The binder covers a largely helical face of the bacterial flagellar protein FlgN, where leucine and valine side chains lie among charged and polar ones. The starting design is a 90-residue minibinder made of two helices joined by a short loop.

Target sequence: MKSVRGEFVRKLGCLRLELQHLEESLRTNNLSGIEDQSRSIQDLLLDLVKQQRKLTRAEQLSLRPRFASLREDALHSLEVARRILDDSLEAMLVLVKSVQETSGYGRDAQGTSIMVDRKA

Starting binder sequence: MDEEIEELLEEIEEYKEEAEELEELAEEALEELAEGPDPSSSRALARALQRFYRHVSGNIIAYKALKDLIAQASRAEGESLRRRFRRRRR

Folding the sequences together gives this model.
């Protein structure tokens, strides 16, 4: 264990790498990847929490740019996940509307299923 | 069919609302961590992110289940529409 700061920086790099893997898993709907990588991220964060107590105040200040980079990566992962949720909700609402129209519940709008698809 | 779809849509909406709350907690904890954190702030960050990603996983599971249900319904509807319109010959 060479230095507390050096080991902390190395673990931040591991955490950033896992966030990149998580982004790929999110974009490809890889559920096992999402589960595995989010668990690894949790373990790394808890480890970093313990090690953070060993840093001097000067070391903590010197690491601010790396924490800003971590925040940026974490926020990006949140944004990717939000977009996936929004897109899936929108797609489901379109499909539900289409199913309702063809099942006889969708009112009297004949030919509507084709026109709904051409609304764009 | 309609009841299953409505229940899944409500689950998706609940997951989205909870994810937004967890995101806010994570942002607050990330800001505190960057300013010179103490053990309490660091533990708050770990918990918020831990729960957030678990919530995303659960939401993706629900999304996949709903996507499968939509695919079944879409296949059945596509066969009906194809008979009426002969595959959009214009």
């Amino acid at each position: 264990m060479k230095s507390v700061r050096g080991e902390f920086v190395r673990k931040l790099g591991c955490l950033r790498l896992e966030l990149q893997h998580l982004e790929e898993s999110l974009r490809t709907n890889n559920l096992s990847g999402i589960e595995d990588q989010s668990r690894s991220i949790q373990d790394l964060l808890l480890d970093l929490v313990k090690q953070q107590r060993k840093l001097t105040r000067a070391e903590q200040l010197s690491l601010r740019p790396r924490f800003a980079s971590l925040r940026e990566d974490a926020l990006h992962s949140l944004e990717v996940a939000r977009r996936i949720l929004d897109d899936s909700l929108e797609a489901m609402l379109v499909l539900v509307k289409s199913v309702q129209e063809t099942s006889g519940y969708g009112r009297d709008a004949q030919g509507t299923s084709i026109m709904v698809d051409r609304k764009a | 069919m309609d009841e299953e779809i409505e229940e899944l849509l409500e689950e998706i909406e609940e997951y989205k609302e909870e994810a937004e709350e967890l995101e806010e907690l994570a942002e607050e904890a990330l800001e505190e961590l960057a300013e010179g954190p103490d053990p309490s702030s660091s533990r708050a960050l770990a918990r918020a992110l831990q729960r957030f990603y678990r919530h995303v996983s659960g939401n993706i599971i629900a999304y996949k289940a709903l996507k499968d249900l939509i695919a079944q319904a879409s296949r059945a509807e596509g066969e009906s529409l194809r008979r009426r319109f002969r595959r959009r010959r214009r």

All structures here are models, and whether a mutation strengthens, weakens or preserves binding is computed rather than measured. Every mutation is in the binder, and each mutant is made from and compared with the running best, initially the starting design.

## Mutant 1: positions 27, 53 and 77

For Glu27Gln/Tyr53Glu/Glu77Lys, predicted affinity is about level. On the first helix, Gln27 keeps the glutamate's contact with target Leu75. On the second, Tyr53 lies against target Leu22 and Ser38 and hydrogen-bonds to Ser77, whereas Glu53 meets Ile34 and Ser38 and lacks that bond. Neither residue at binder position 77 engages FlgN steadily. Losing the aromatic ring appears tolerable in this combination, but the starting design is retained.

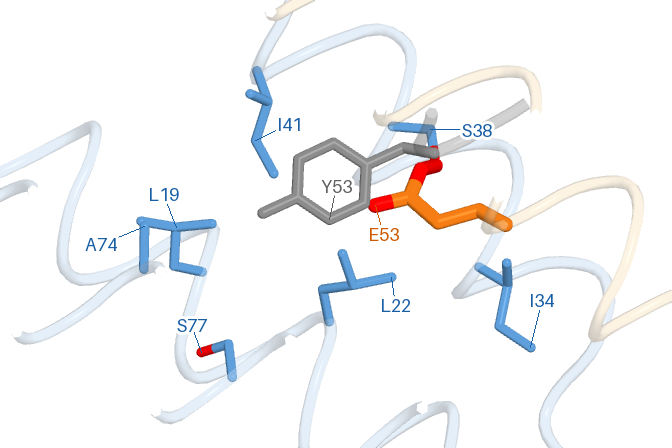
Tyr53Glu near target Leu22, Ile34, Ser38 and Ser77, with the old side chain in gray, the new one in orange and target residues in blue. The close-ups each come from a single predicted structure, whose polar contacts are dashed; the text goes by what most predictions agree on, which may be fewer bonds.

## Mutant 2: positions 9, 12 and 23

Predicted binding with Leu9Ile/Ile12Phe/Glu23Pro worsens, and the mutant cannot be placed reliably. In the original first helix, Leu9 rests on target Val96, Ile12 grazes Met92, and Glu23 contacts Leu78 and forms a salt bridge with Arg82. Proline removes that charge and a backbone hydrogen-bond donor within the helix. It is a plausible cause, although its effect cannot be separated from the others.

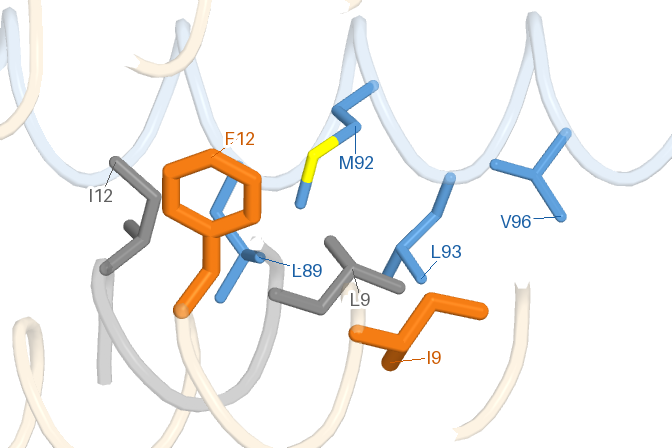
Leu9Ile and Ile12Phe beside target Leu89, Met92, Leu93 and Val96.

## Mutant 3: positions 31 and 81

With Glu31Tyr/Leu81Gln, predicted binding weakens, and no dependable binding mode emerges. Both original residues are peripheral: Glu31 on the first helix brushes target Arg71, and Leu81 on the second brushes Ser113. Such faint contacts do not explain the loss.

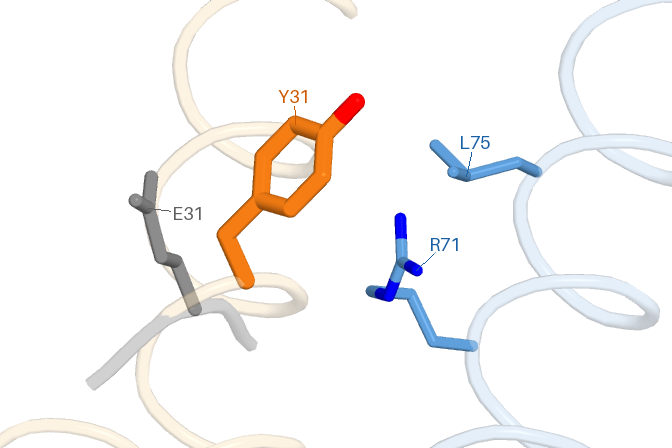
Glu31Tyr beside target Arg71 and Leu75.

## Mutant 4: position 77

For Glu77Asp, computed affinity is essentially unchanged. This second-helix side chain becomes shorter but keeps its charge, and makes no lasting target contact in either form. Binder Arg43 picks up target Leu46 without evident benefit, and the running best stays the same.

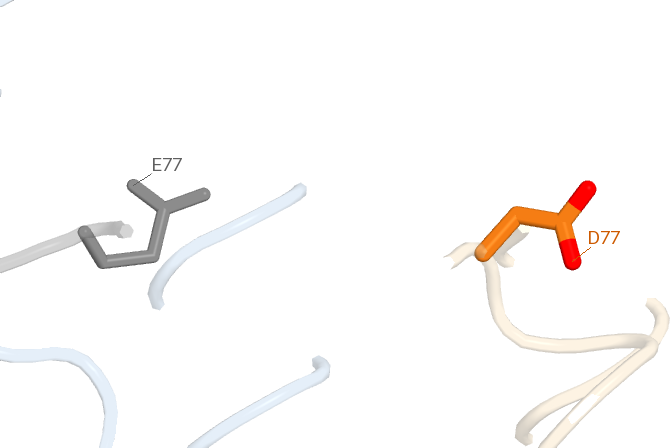
Glu77Asp, with the old binder laid onto the new pose and no target residue close enough to draw.

## Mutant 5: positions 43, 50 and 63

Binding with Arg43Phe/Gln50Glu/Tyr63Asn is predicted to decline, and the complex becomes uncertain. All lie on the second helix, where Arg43 skims target Val49, Gln50 meets Gln42, and Tyr63 lies against Ser88 and Met92. A small, polar asparagine may cover the methionine less well than an aromatic ring, but the other mutations could also be responsible.

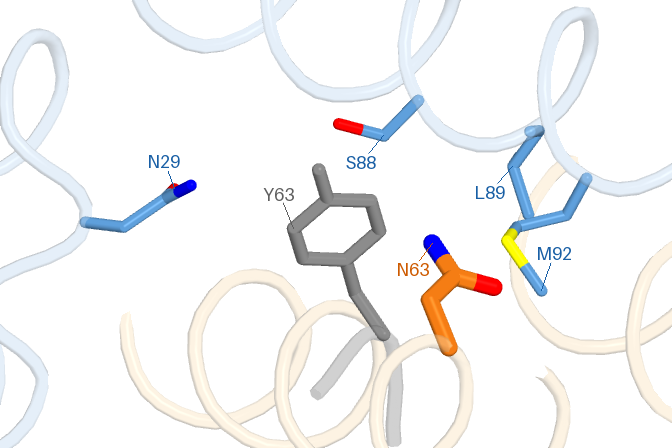
Tyr63Asn near target Ser88, Leu89 and Met92.

## Mutant 6: positions 5, 37 and 85

With Ile5Val/Pro37Lys/Phe85Leu, modelled binding is weaker, and no trustworthy arrangement is found. Before mutation, Ile5 on the first helix contacts target Val96, Pro37 in the loop contacts Gln52, and Phe85 on the second helix contacts Ile114. Smaller hydrophobic side chains or a loop deprived of its rigid proline could account for the decline.

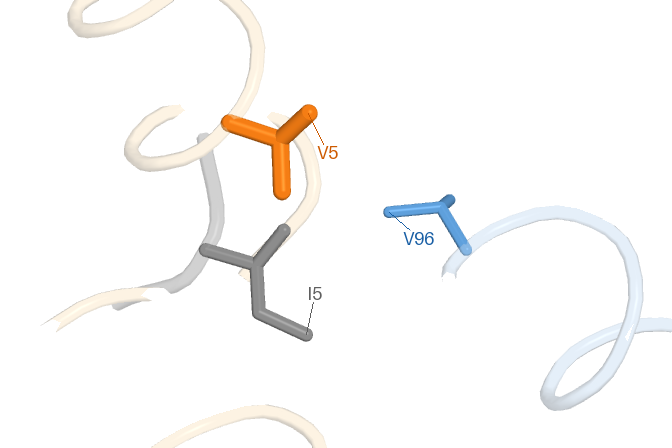
Ile5Val beside target Val96.

## Mutant 7: position 38

For Asp38Gly, predicted affinity rises sharply. The loop aspartate has no steady partner on FlgN, and the glycine only grazes target Val49, but the binder shifts. Its Tyr53 and Val56 now reach target Leu26, and Tyr53 adds a hydrogen bond to the backbone of target Ser77. Binder Pro39, Ala46 and Gln50 give up contacts with target Arg53, Leu46 and Gln42, respectively.

Glycine allows backbone angles that are costly for other residues, so the loop may be letting the helices seat better. Removing a charge near a hydrophobic surface may also help. This mutant becomes the running best.

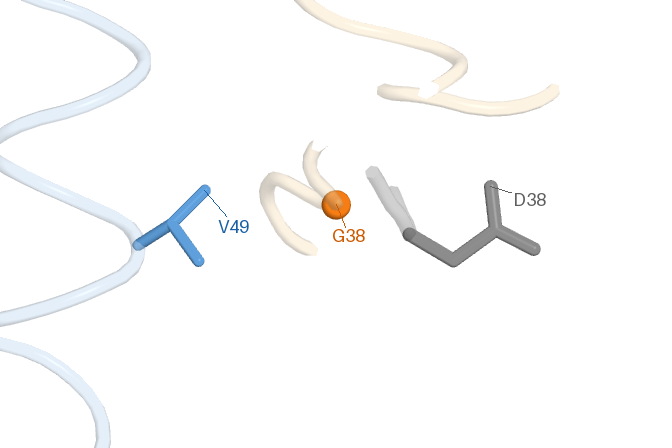
Asp38Gly near target Val49, with the old binder laid onto the new pose.

## Mutant 8: positions 37 and 63

Predicted binding with Pro37Asp/Tyr63Lys deteriorates greatly, leaving no reliable complex. In the running best, Pro37 nestles against target Leu48, Val49, Gln52 and Phe67, with a backbone hydrogen bond to Gln52, while Tyr63 covers Ala91 and Met92. Both mutations bring charge to mostly nonpolar surfaces, where shedding water would probably be costly. Either could dominate.

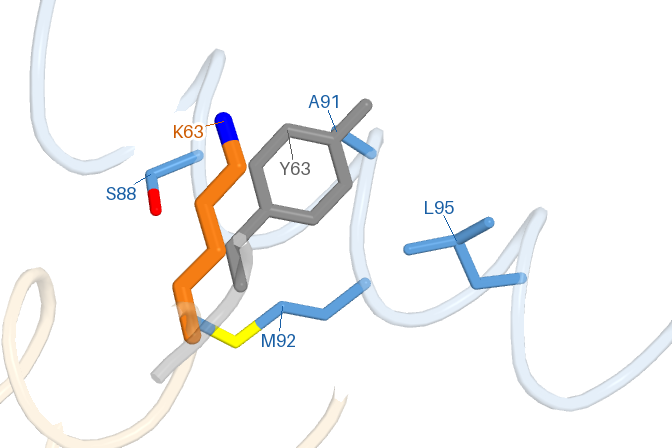
Tyr63Lys near target Ser88, Ala91, Met92 and Leu95.

## Mutant 9: position 77

With Glu77Ala, predicted binding weakens severely, and the binder's placement is uncertain. Glu77 has no steady target partner, so contacts do not explain the result. Aspartate and, in combination, lysine were tolerated here in the starting design. A charged side chain may matter indirectly, or the Gly38 background may be more sensitive.

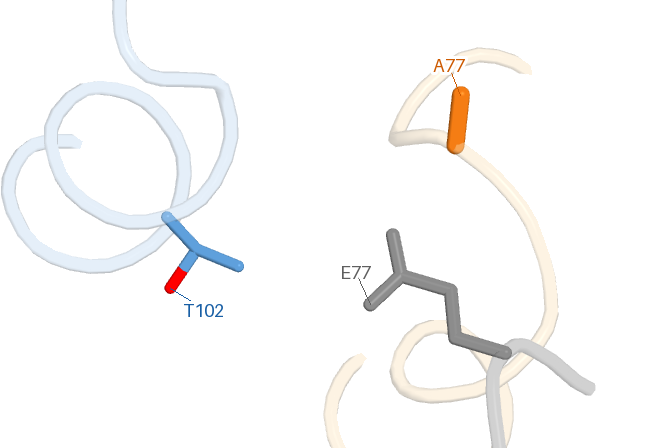
Glu77Ala near target Thr102, with the mutant laid onto the earlier design's pose.

## Mutant 10: positions 2, 35 and 43

For Asp2Pro/Glu35Asp/Arg43Ala, computed affinity falls steeply. Pro2 keeps the contact with target Tyr105. At the end of the first helix, Asp35 makes a salt bridge with target Arg64 in place of the earlier backbone hydrogen bond, while Ala43 largely loses the arginine's hold on target Leu46. The binder moves, separating its Ala26 from target Leu78 and its Asn59 from Leu89. Lost packing may outweigh the new ion pair.

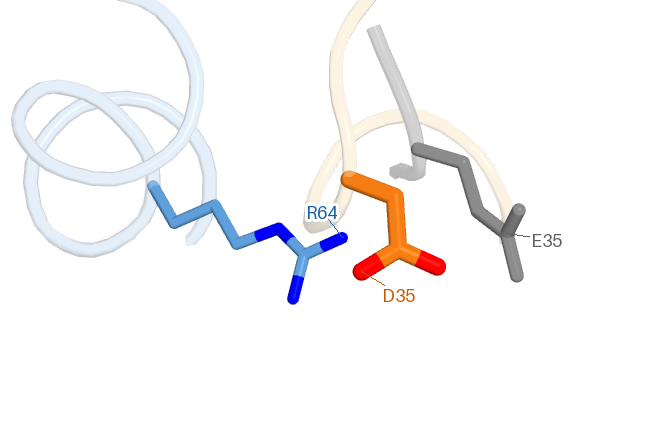
Glu35Asp beside target Arg64.

## Mutant 11: positions 20, 42 and 57

Predicted binding with Glu20Asp/Ser42Ile/Ser57Ala improves. Asp20 preserves the first helix's salt bridge with target Arg82. On the second helix, Ser42 contacts target Leu45, and isoleucine extends this to Val49 and Phe67, a hydrophobic patch that should suit it. Ala57, like the serine, only lightly touches target Leu31 and Ile34.

The binder also repositions, bringing its Leu8, Ile12 and Tyr15 onto target Val96, Leu93 and Leu89, respectively, although Tyr53 loses target Leu26 and its bond to the Ser77 backbone. No single mutation can be credited, and all three are carried forward.

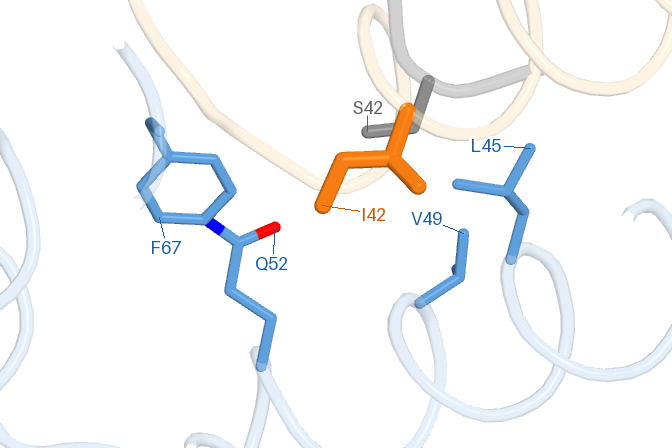
Ser42Ile near target Leu45, Val49, Gln52 and Phe67, with the old binder laid onto the new pose.

## Mutant 12: positions 5 and 50

With Ile5Val/Gln50Tyr, predicted binding holds steady. The shorter Val5 keeps target Gln100 but loses Val99. Tyr50 retains the glutamine's contact with target Gln42, reaches Ser38 and Arg39, and hydrogen-bonds to the arginine. The effects may cancel or both be small, and neither mutation is kept.

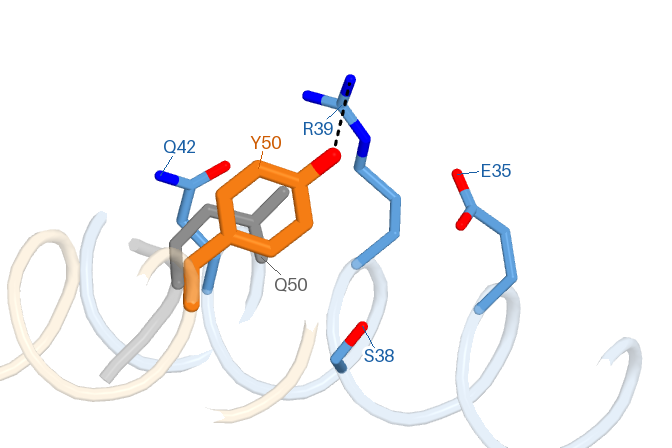
Gln50Tyr near target Glu35, Ser38, Arg39 and Gln42.

## Mutant 13: positions 2 and 53

For Asp2Tyr/Tyr53His, predicted affinity is much lower. Position 2 has no steady partner before or after. His53 stays against target Leu22 and Ser38 but loses Ala81, and hydrogen-bonds to Ser38 instead of Ser77. Binder Leu8 also leaves target Val96, and Val56 leaves Ala81. The smaller ring may fit this site poorly, though Glu53 was tolerated in mutant 1, so any need for tyrosine would depend on context.

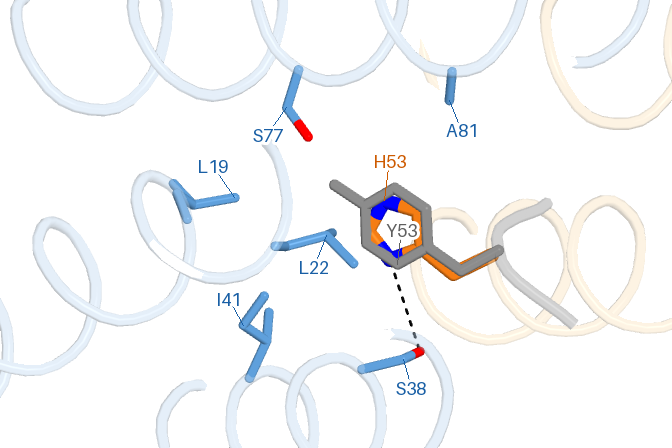
Tyr53His near target Leu22, Ser38, Ser77 and Ala81.

## Mutant 14: positions 26 and 64

Binding with Ala26Arg/Lys64Ile is expected to be far poorer, and no credible complex is obtained. Ala26 on the first helix sits against target Leu78, where a long, charged arginine may not fit. Lys64 on the second helix only skims target Asn29 and Leu31, but its replacement could contribute too.

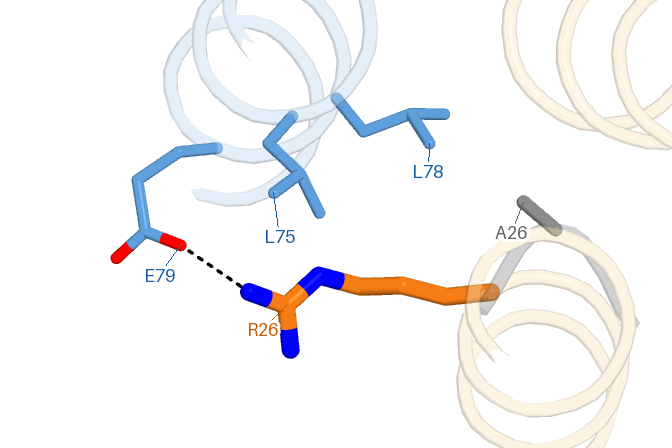
Ala26Arg near target Leu75, Leu78 and Glu79.

## Mutant 15: positions 12 and 26

With Ile12Val/Ala26Ile, modelled binding weakens greatly. Val12 keeps target Met92 but no longer reaches Leu93, while Ile26 contacts target Leu78 as alanine did. Binder Leu8 and Tyr15 lose their contacts with target Val96 and Leu89. Shortening position 12 may loosen this stretch, or bulk at 26 may push the helix away, which would also fit mutant 14.

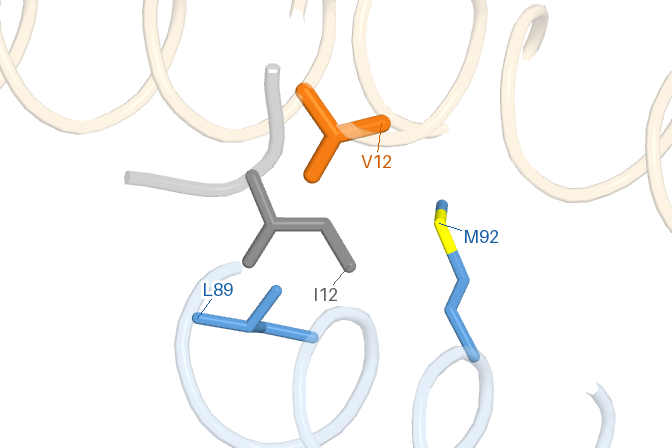
Ile12Val near target Leu89 and Met92, with the old binder laid onto the new pose.

## Mutant 16: positions 30 and 42

For Leu30Gly/Ile42Ala, predicted affinity goes up. Leu30 on the first helix lies against target Arg71, Ala74 and Leu75, whereas glycine merely brushes Arg71. Ala42 keeps target Leu45 and relinquishes Val49 and Phe67. Elsewhere, binder Ala19, Glu23 and Ala34 gain target Arg82, Leu78 and Arg71, respectively, while Ala26 leaves target Leu78 and Leu33 leaves Leu70.

Less bulk near the loop may let the helices settle more favorably, and the isoleucine from mutant 11 is evidently dispensable alongside Gly30. The pair passes into the running best.

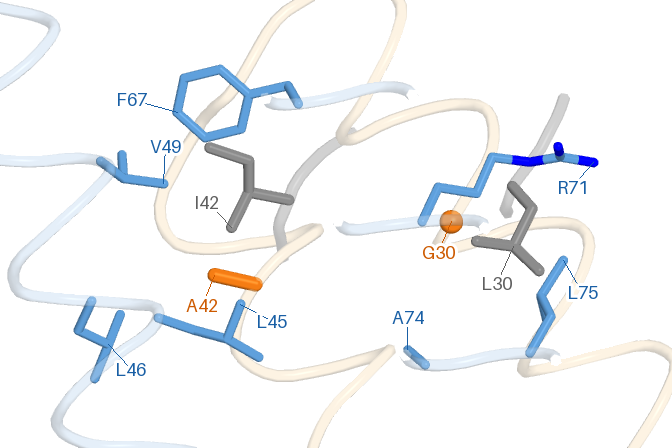
Leu30Gly and Ile42Ala near target Leu45, Val49, Phe67, Arg71, Ala74 and Leu75.

## Mutant 17: position 16

Predicted binding with Lys16Met drops substantially. Methionine keeps the lysine's contact with target Leu89 and adds Leu85. Further along the first helix, however, Leu8 loses target Val96, and Ile5 trades Val99 and Gln100 for Val96. The added hydrophobic contact may draw the helix out of position. Charge may also matter, since Lys16 pairs with target Asp86 in the starting design.

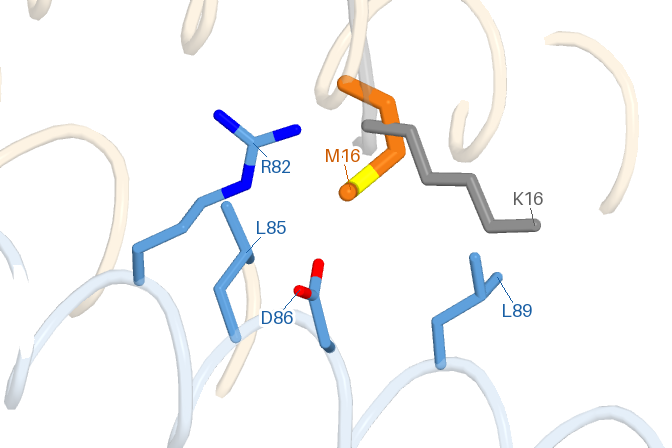
Lys16Met near target Arg82, Leu85, Asp86 and Leu89.

## The resulting design

The best design overall is mutant 16, which differs from the start by Glu20Asp/Leu30Gly/Asp38Gly/Ser42Ala/Ser57Ala. It has a confidently modelled interface and is predicted to bind far better than the starting design.

Final binder sequence: MDEEIEELLEEIEEYKEEADELEELAEEAGEELAEGPGPSSARALARALQRFYRHVAGNIIAYKALKDLIAQASRAEGESLRRRFRRRRR

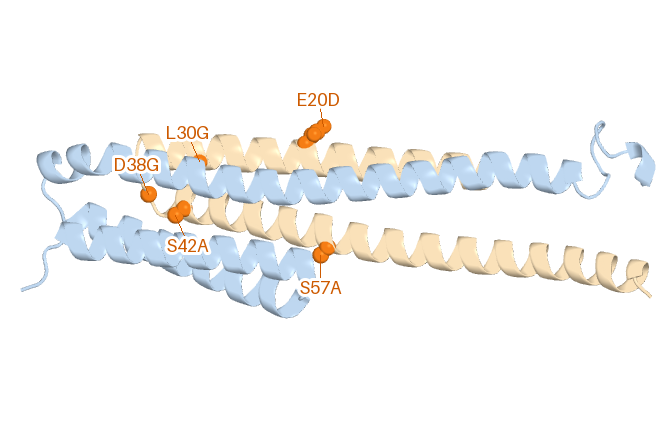
The final complex, with the target in pale blue, the binder in pale orange and side chains that differ from the start as orange spheres.

## What FlgN wants from a binder

The predictions favor extended hydrophobic coverage of the target helix running from Leu78 to Val99. On the binder's first helix, aliphatic residues at 5, 8, 9 and 12, together with Tyr15, cover the stretch from target Leu89 to Val99. On the second, Phe52 and Val56 lie over the region from target Leu78 to Leu85, and Tyr63, Leu66 and Ile70 continue from Ala91 to Val99. Binder Tyr53 combines ring packing against target Leu22 and Leu26 with hydrogen bonding to Ser77. Acidic residues at binder positions 20 and 23 pair with target Arg82, and binder Arg54 pairs with target Glu35.

In and around the binder's loop, the models favor Pro37 against target Phe67 and small side chains nearby: glycine at 38 most clearly, and Gly30 with Ala42 as a pair. They disfavor methionine for Lys16 and alanine for Glu77, each tested alone. On the weaker evidence of combined mutations, they also argue against proline at 23, bulk at 26, replacing Ile12, charge at 37, and asparagine or lysine at 63. Throughout, an added local contact appears worthwhile only if both helices remain well seated along FlgN.